# Side-chain chemistry at the interface between a minibinder and FliS

A protein surface that mixes nonpolar and charged side chains poses a chemical problem: a partner must cover the hydrophobic groups while compensating any polar group it takes out of water. The largely helical site considered here, on the flagellar protein FliS, had this character, with valine, leucine and tyrosine lying among lysines and carboxylates.

Target sequence: MALPKNQRYVQPQNVREAMEVIQDLFNQYRHEPLTQQLLNYHLGLIQRLQTDIYVTAVKENDPQQLKQLDGMIEAMKTWTQIRTANRPFNAKMKNFKLVSSNRPKFKKHSHKIKGQHNFHAARH

Starting minibinder, 67 residues: MSKEELIEYLIEIRRRVMRAGQAGDVRELYRLRREAREIAENPDLPENARLFAKHIMMMIETYLAMQ

Here is the predicted structure of the unmutated complex.
């Protein structure tokens, strides 16, 4: 089943929203096991950023947003390089740039297994 | 050439890049890289067009790396 066309944020008028959705998706999957299916999905998101989203951003004539989009594409390509080299990826995307992350996305999301000790919480 | 016409030209260049990349047409990819570079390096053109041309050059490098 194809994606709902009328629900897609990739419509020309919604560049910021499209970037935010893809950023959230990236942050959700960035630590998942790198299957071929995940890699193809990730590369598909990069292609969306480089094609329809990019053209819309160019037409909006907002160079700052376009520079953010360029940076986001580079960040996602960096993930590809690191993960396909079988190296750990120790960042998340924030404001369309990679930032270091000691506790990726899931610490606050998993309330029922919060750390037992105060020290670095994340280990216990 | 108007800004809109320049952007439409770059959209067409990008389509040719995708076709050439899928076909493994390395000679065409080099031609398109030269055309994009001319725009990217022309300081008299609008900044969004120069950024778009640089983006197209990066797409070309990706396809070339896959060959």
């Amino acid at each position: 089943m194809a994606l709902p066309k009328n629900q897609r944020y990739v419509q020309p008028q919604n560049v910021r929203e499209a970037m935010e959705v893809i950023q959230d998706l990236f942050n959700q999957y960035r630590h998942e096991p790198l299957t071929q299916q995940l890699l193809n999905y990730h590369l598909g998101l990069i292609q969306r950023l480089q094609t329809d989203i990019y053209v819309t951003a160019v037409k909006e004539n907002d160079p700052q947003q376009l520079k953010q989009l360029d940076g986001m594409i580079e960040a996602m390509k960096t993930w590809t390089q690191i993960r396909t080299a079988n190296r750990p990826f120790n960042a998340k995307m924030k404001n369309f740039k990679l930032v270091s992350s000691n506790r990726p996305k899931f610490k606050k999301h998993s309330h029922k297994i919060k750390g037992q000790h105060n020290f670095h919480a994340a280990r216990h | 050439m108007s800004k809109e016409e320049l952007i439409e030209y770059l959209i067409e260049i990008r389509r040719r890049v995708m076709r050439a990349g899928q076909a493994g047409d390395v000679r065409e990819l080099y031609r398109l890289r030269r055309e994009a570079r001319e725009i990217a390096e022309n300081p008299d053109l609008p900044e969004n067009a120069r950024l778009f041309a640089k983006h197209i050059m990066m797409m070309i490098e990706t396809y070339l790396a896959m060959q």

The binder met the site with helices 1 and 3. Each mutant was made from the working design, meaning the best one up to that point, and compared with it. Nothing was measured experimentally, and all structures and binding effects were computational predictions.

## M58->L

The substitution M58->L, in binder helix 3, replaced a methionine that only grazed target E74. In predicted binding, mutant versus working design was a tie, and methionine stayed. Leucine made no lasting contact with FliS, which suggested that neither nonpolar side chain contributed much here.

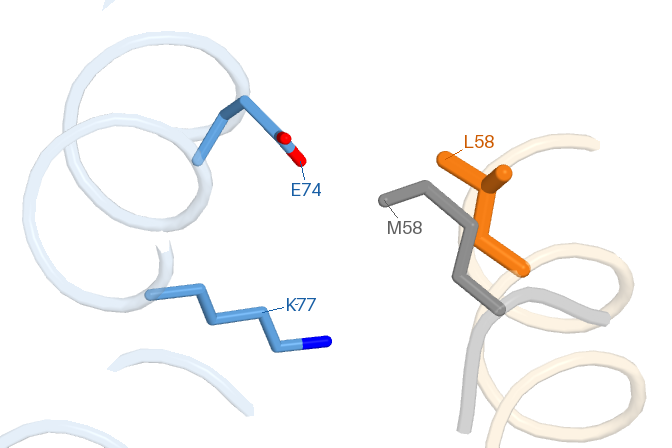
M58->L with target E74 and K77, showing the old side chain in gray, the new one in orange and target residues in blue. These views use one predicted model apiece and draw its polar contacts as dashes; the text follows the consensus of the predictions, so the two can differ.

## L51->Y

Binder L51, in helix 3, rested against target L66 and K67 before it was changed to tyrosine. Benchmarked against the working design, the mutant ranked far lower for predicted binding and was set aside. It could not be placed confidently on FliS, so its contacts were unknown. A phenol ring may have been too large for the space leucine occupied.

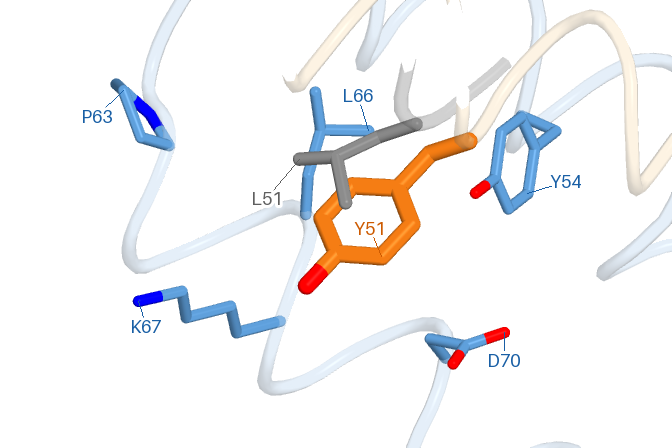
L51->Y with target Y54, P63, L66, K67 and D70.

## F52->W

F52->W enlarged a helix 3 ring that lay against target Y54 and V58. The prediction was that binding would be severely compromised if this substitution were made, so phenylalanine remained. No reliable bound arrangement emerged, possibly because the fused rings of tryptophan did not fit where a single ring had.

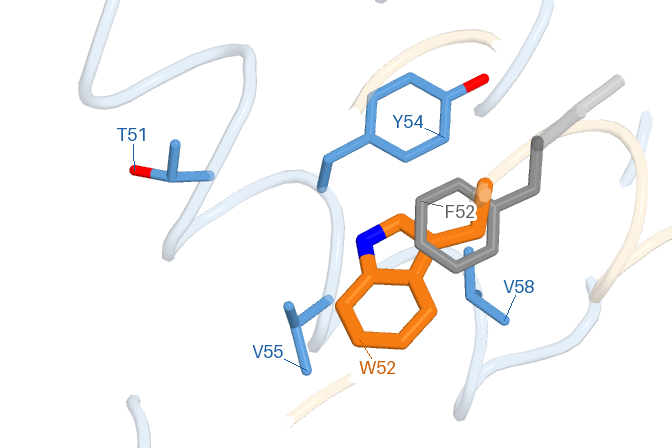
F52->W with target T51, Y54, V55 and V58.

## I13->V

I13->V removed one carbon from a helix 1 residue with no persistent target contact. The computed comparison with the working design came out about even, and isoleucine was retained. Valine did not engage FliS either, as seemed reasonable for a conservative change outside the interface.

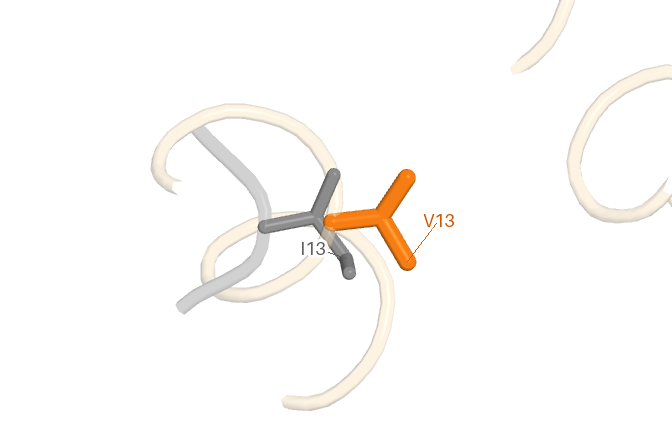
I13->V, with no target residue near enough to be drawn.

## M58->R

M58->R put a long, positively charged side chain in place of the helix 3 methionine that brushed target E74. Set against the working design, the mutant ranked far higher for predicted binding and became the new working design. Arginine formed a salt bridge with target D70. The likely reason for the gain was that its length and charge turned an almost idle position into a partner for a carboxylate.

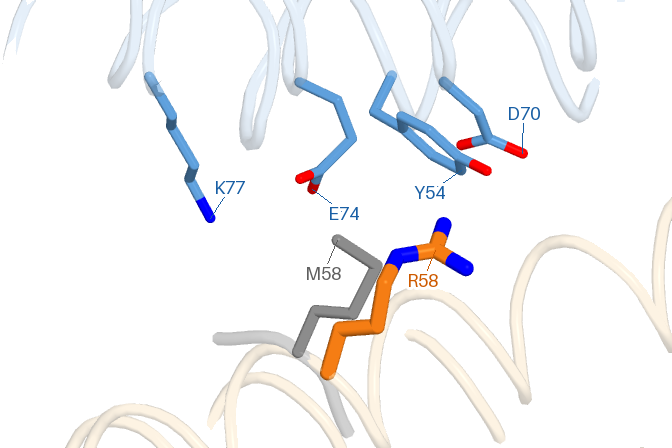
M58->R with target Y54, D70, E74 and K77.

## E47->V

Binder E47, in helix 3, touched target P63 and formed a salt bridge with target K67. If valine took its place, the prediction indicated, binding would be weakened, and the substitution was not kept. Valine still met P63 but could not pair with the lysine, so the missing salt bridge probably accounted for the loss.

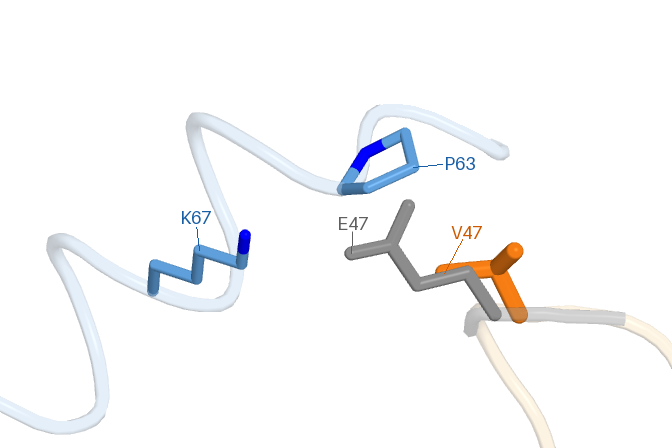
E47->V with target P63 and K67.

## E47->F

E47->F exchanged the same glutamate, the partner of target P63 and K67, for an aromatic residue. In predicted binding, the advantage went to the working design by a wide margin. The mutant had no dependable binding geometry to inspect. Phenylalanine may have added a steric cost to the loss of the negative charge.

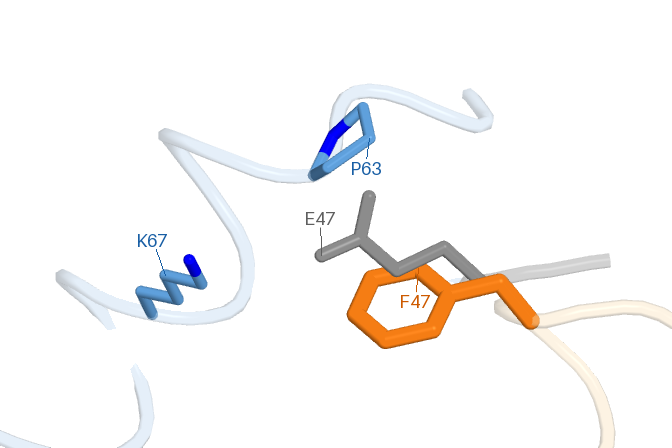
E47->F with target P63 and K67.

## E47->K

E47->K reversed the charge of the glutamate that lay on target P63 and paired with target K67. Compared with the working design, this mutant ranked far lower in computed binding, and glutamate stayed. Lysine preserved the proline contact but brought a positive charge close to K67. Attraction had apparently become repulsion, which would explain a larger penalty than with neutral valine.

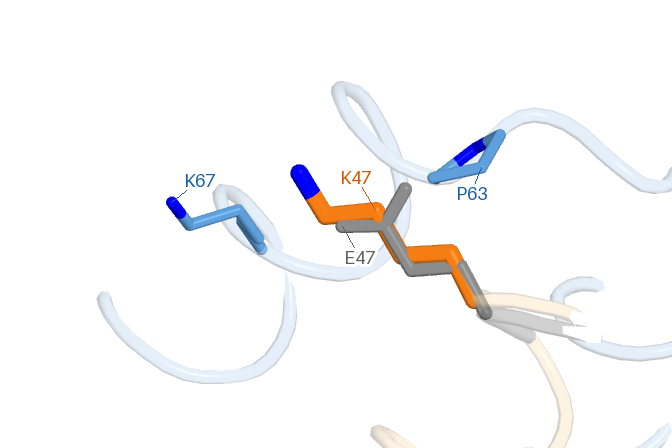
E47->K with target P63 and K67.

## F52->Y

F52->Y added a hydroxyl to the helix 3 ring seated against target Y54 and V58. With this substitution, binding was expected to suffer greatly, and it was not adopted. Tyrosine touched the same residues, but binder R14 lost its hydrogen bond to the backbone of target Q50. The hydroxyl may have been costly to bury, or may have shifted the binder enough to disturb helix 1.

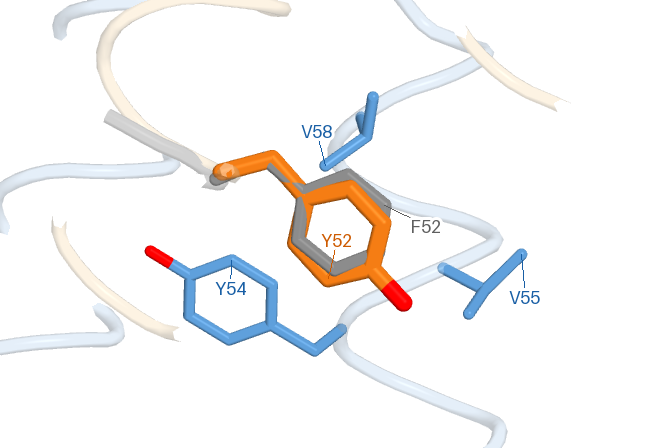
F52->Y with target Y54, V55 and V58.

## I7->M

Binder I7, which contacted target V58 from helix 1, was changed to methionine. Between mutant and working design, predicted binding strongly favored the working design, which stood unchanged. The modelled placement was too uncertain to supply an explanation. One possibility was that a longer, flexible chain packed less well than a compact, β-branched one.

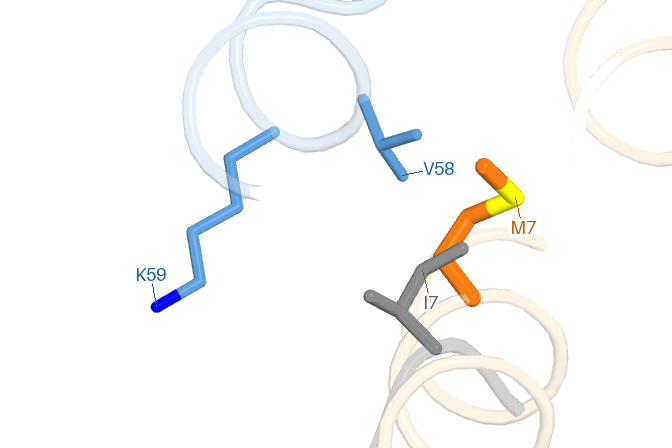
I7->M with target V58 and K59.

## H55->W

H55->W replaced a helix 3 histidine that hydrogen-bonded to the backbone of target Q50 and nestled against target Q50 and Y54. Benchmarked against the working design, the mutant fell far behind in predicted binding and was dropped. No trustworthy complex was obtained. The bulkier indole probably could not reproduce histidine's combination of close fit and hydrogen-bond geometry.

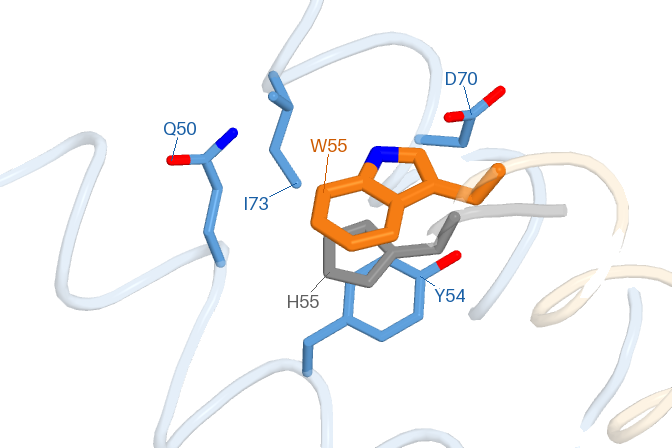
H55->W with target Q50, Y54, D70 and I73.

## F52->M

F52->M offered target Y54 and V58 a flexible nonpolar chain in place of the binder's phenyl ring. Were this substitution made, binding was predicted to be much weaker, so phenylalanine was kept. Methionine reached the same residues, and the contacts alone did not explain the loss. Taken with tryptophan and tyrosine, it suggested a need for the particular size, flatness and nonpolar edge of phenylalanine.

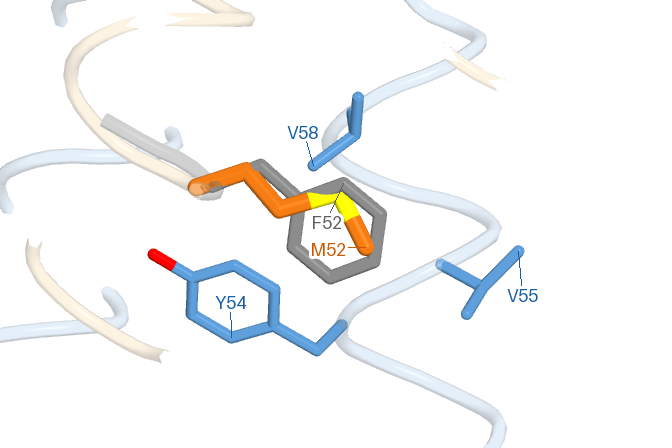
F52->M with target Y54, V55 and V58.

## N48->I

In the working design, N48 of helix 3 hydrogen-bonded to the backbone of target V58, and both touched and hydrogen-bonded to target N61. N48->I replaced its amide with a branched hydrocarbon. The predicted advantage went to the mutant, which was carried forward as the working design.

Isoleucine packed among target V58, N61, P63 and L66, where a loop joined two helices. Filling this largely nonpolar corner apparently outweighed the lost hydrogen bonds. Such bonds can yield little net energy, because both partners must first give up bonds to water.

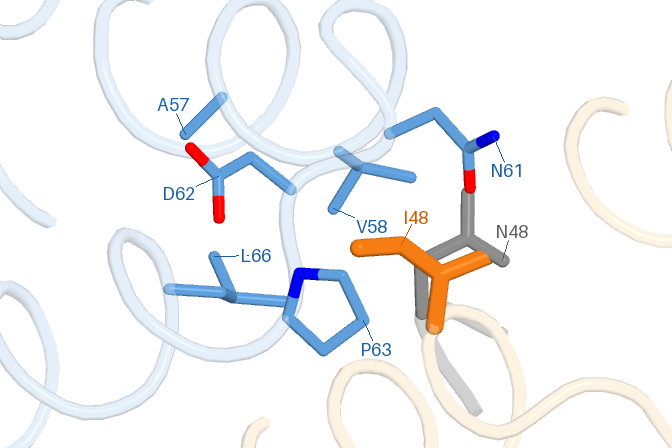
N48->I with target A57, V58, N61, D62, P63 and L66.

## R58->D

R58->D put a short acidic residue in place of the helix 3 arginine paired with target D70. Relative to the working design, the mutant ranked lower for predicted binding, and arginine remained. Aspartate found no stable partner on FliS. Like methionine and leucine, it could not form the salt bridge, supporting the inference that this position's value lay in reaching D70 with a positive charge.

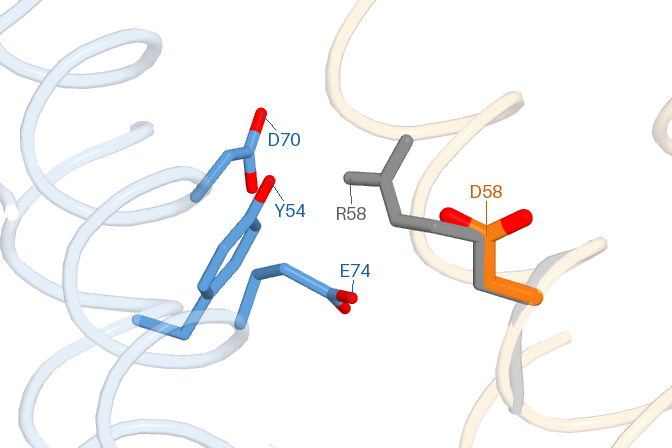
R58->D with target Y54, D70 and E74.

## I11->K

Binder I11, in helix 1, lay against target V55. If it were changed to lysine, binding was expected to be compromised, and the working design kept its isoleucine. Lysine still touched V55 but sat near the like charge of target K59, while binder R14 lost its hydrogen bond to the backbone of target T51. Repulsion and the neighboring disturbance may both have contributed.

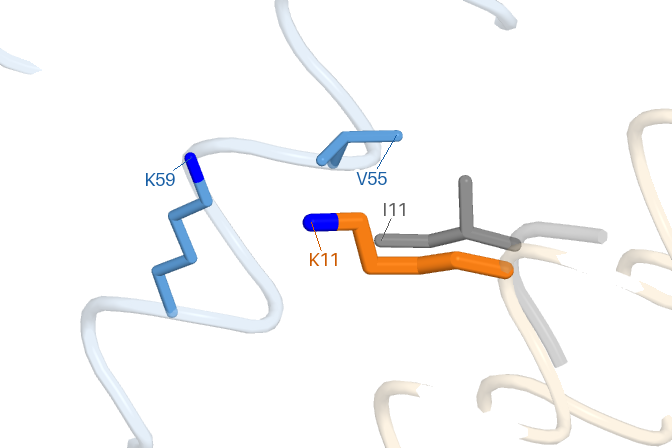
I11->K with target V55 and K59.

## R14->F

R14->F replaced a helix 1 arginine that leaned on target T51 and hydrogen-bonded to the target backbone at Q50 and T51. Benchmarked against the working design, the mutant ranked higher for predicted binding and succeeded it. Phenylalanine covered target T51 and V55, and binder M59 gained a contact with target Q50. Broader nonpolar packing, without the cost of partly desolvating a charge, plausibly more than repaid the hydrogen bonds.

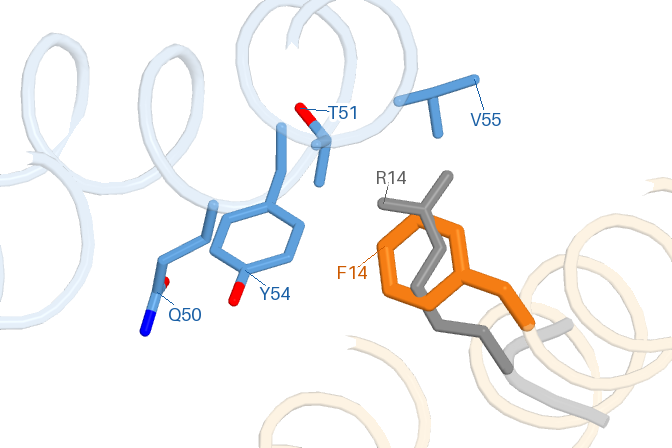
R14->F with target Q50, T51, Y54 and V55.

## I7->V

I7->V shortened the helix 1 isoleucine that met target V58. Mutant versus working design was roughly a draw in predicted binding, so isoleucine stayed. Valine maintained the V58 contact. Its tolerance, beside the large penalty for methionine, suggested that a compact, β-branched shape mattered more than the extra carbon.

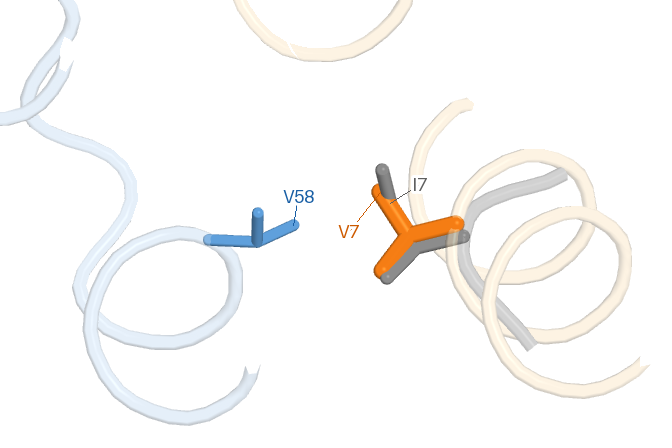
I7->V with target V58.

## What the predictions favored at this site

The best design overall carried M58->R, N48->I and R14->F. It ranked far above the start for predicted binding, and its interface was modelled with confidence.

Final sequence: MSKEELIEYLIEIFRRVMRAGQAGDVRELYRLRREAREIAENPDLPEIARLFAKHIMRMIETYLAMQ

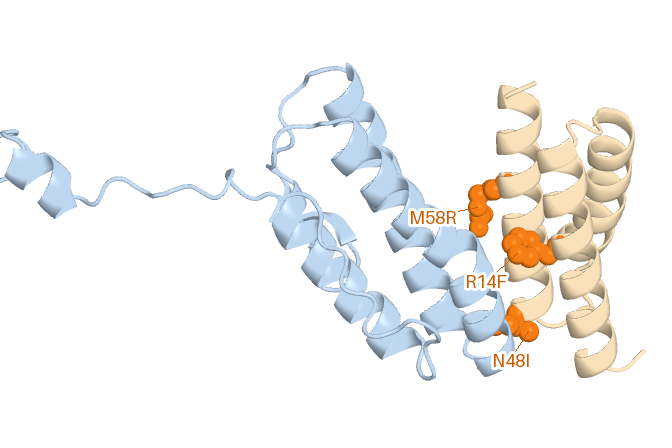
The whole final complex, with FliS in pale blue, the binder in pale orange and the side chains that differ from the start as orange spheres.

The predictions favored closely fitted nonpolar side chains across target T51, Y54, V55, V58, P63 and L66. On binder helix 1, that meant isoleucine or valine at position 7, isoleucine at 11 and phenylalanine at 14. On helix 3, it meant isoleucine at 48, leucine at 51 and phenylalanine at 52. Binder K3, M18 and M59 also contacted the target, at N61, T51 and Q50 respectively, but were never varied.

Around this patch, the favored binder had an acid at position 47 for target K67, a long basic side chain at 58 for target D70, and histidine at 55 for the backbone of target Q50. Hydrogen bonding did not always prevail, since nonpolar residues ranked higher at binder positions 14 and 48.

The predictions argued against larger rings at binder positions 51, 52 and 55, methionine at 7 or 52, loss of either salt bridge made from helix 3, and positive charges beside target K59 or K67.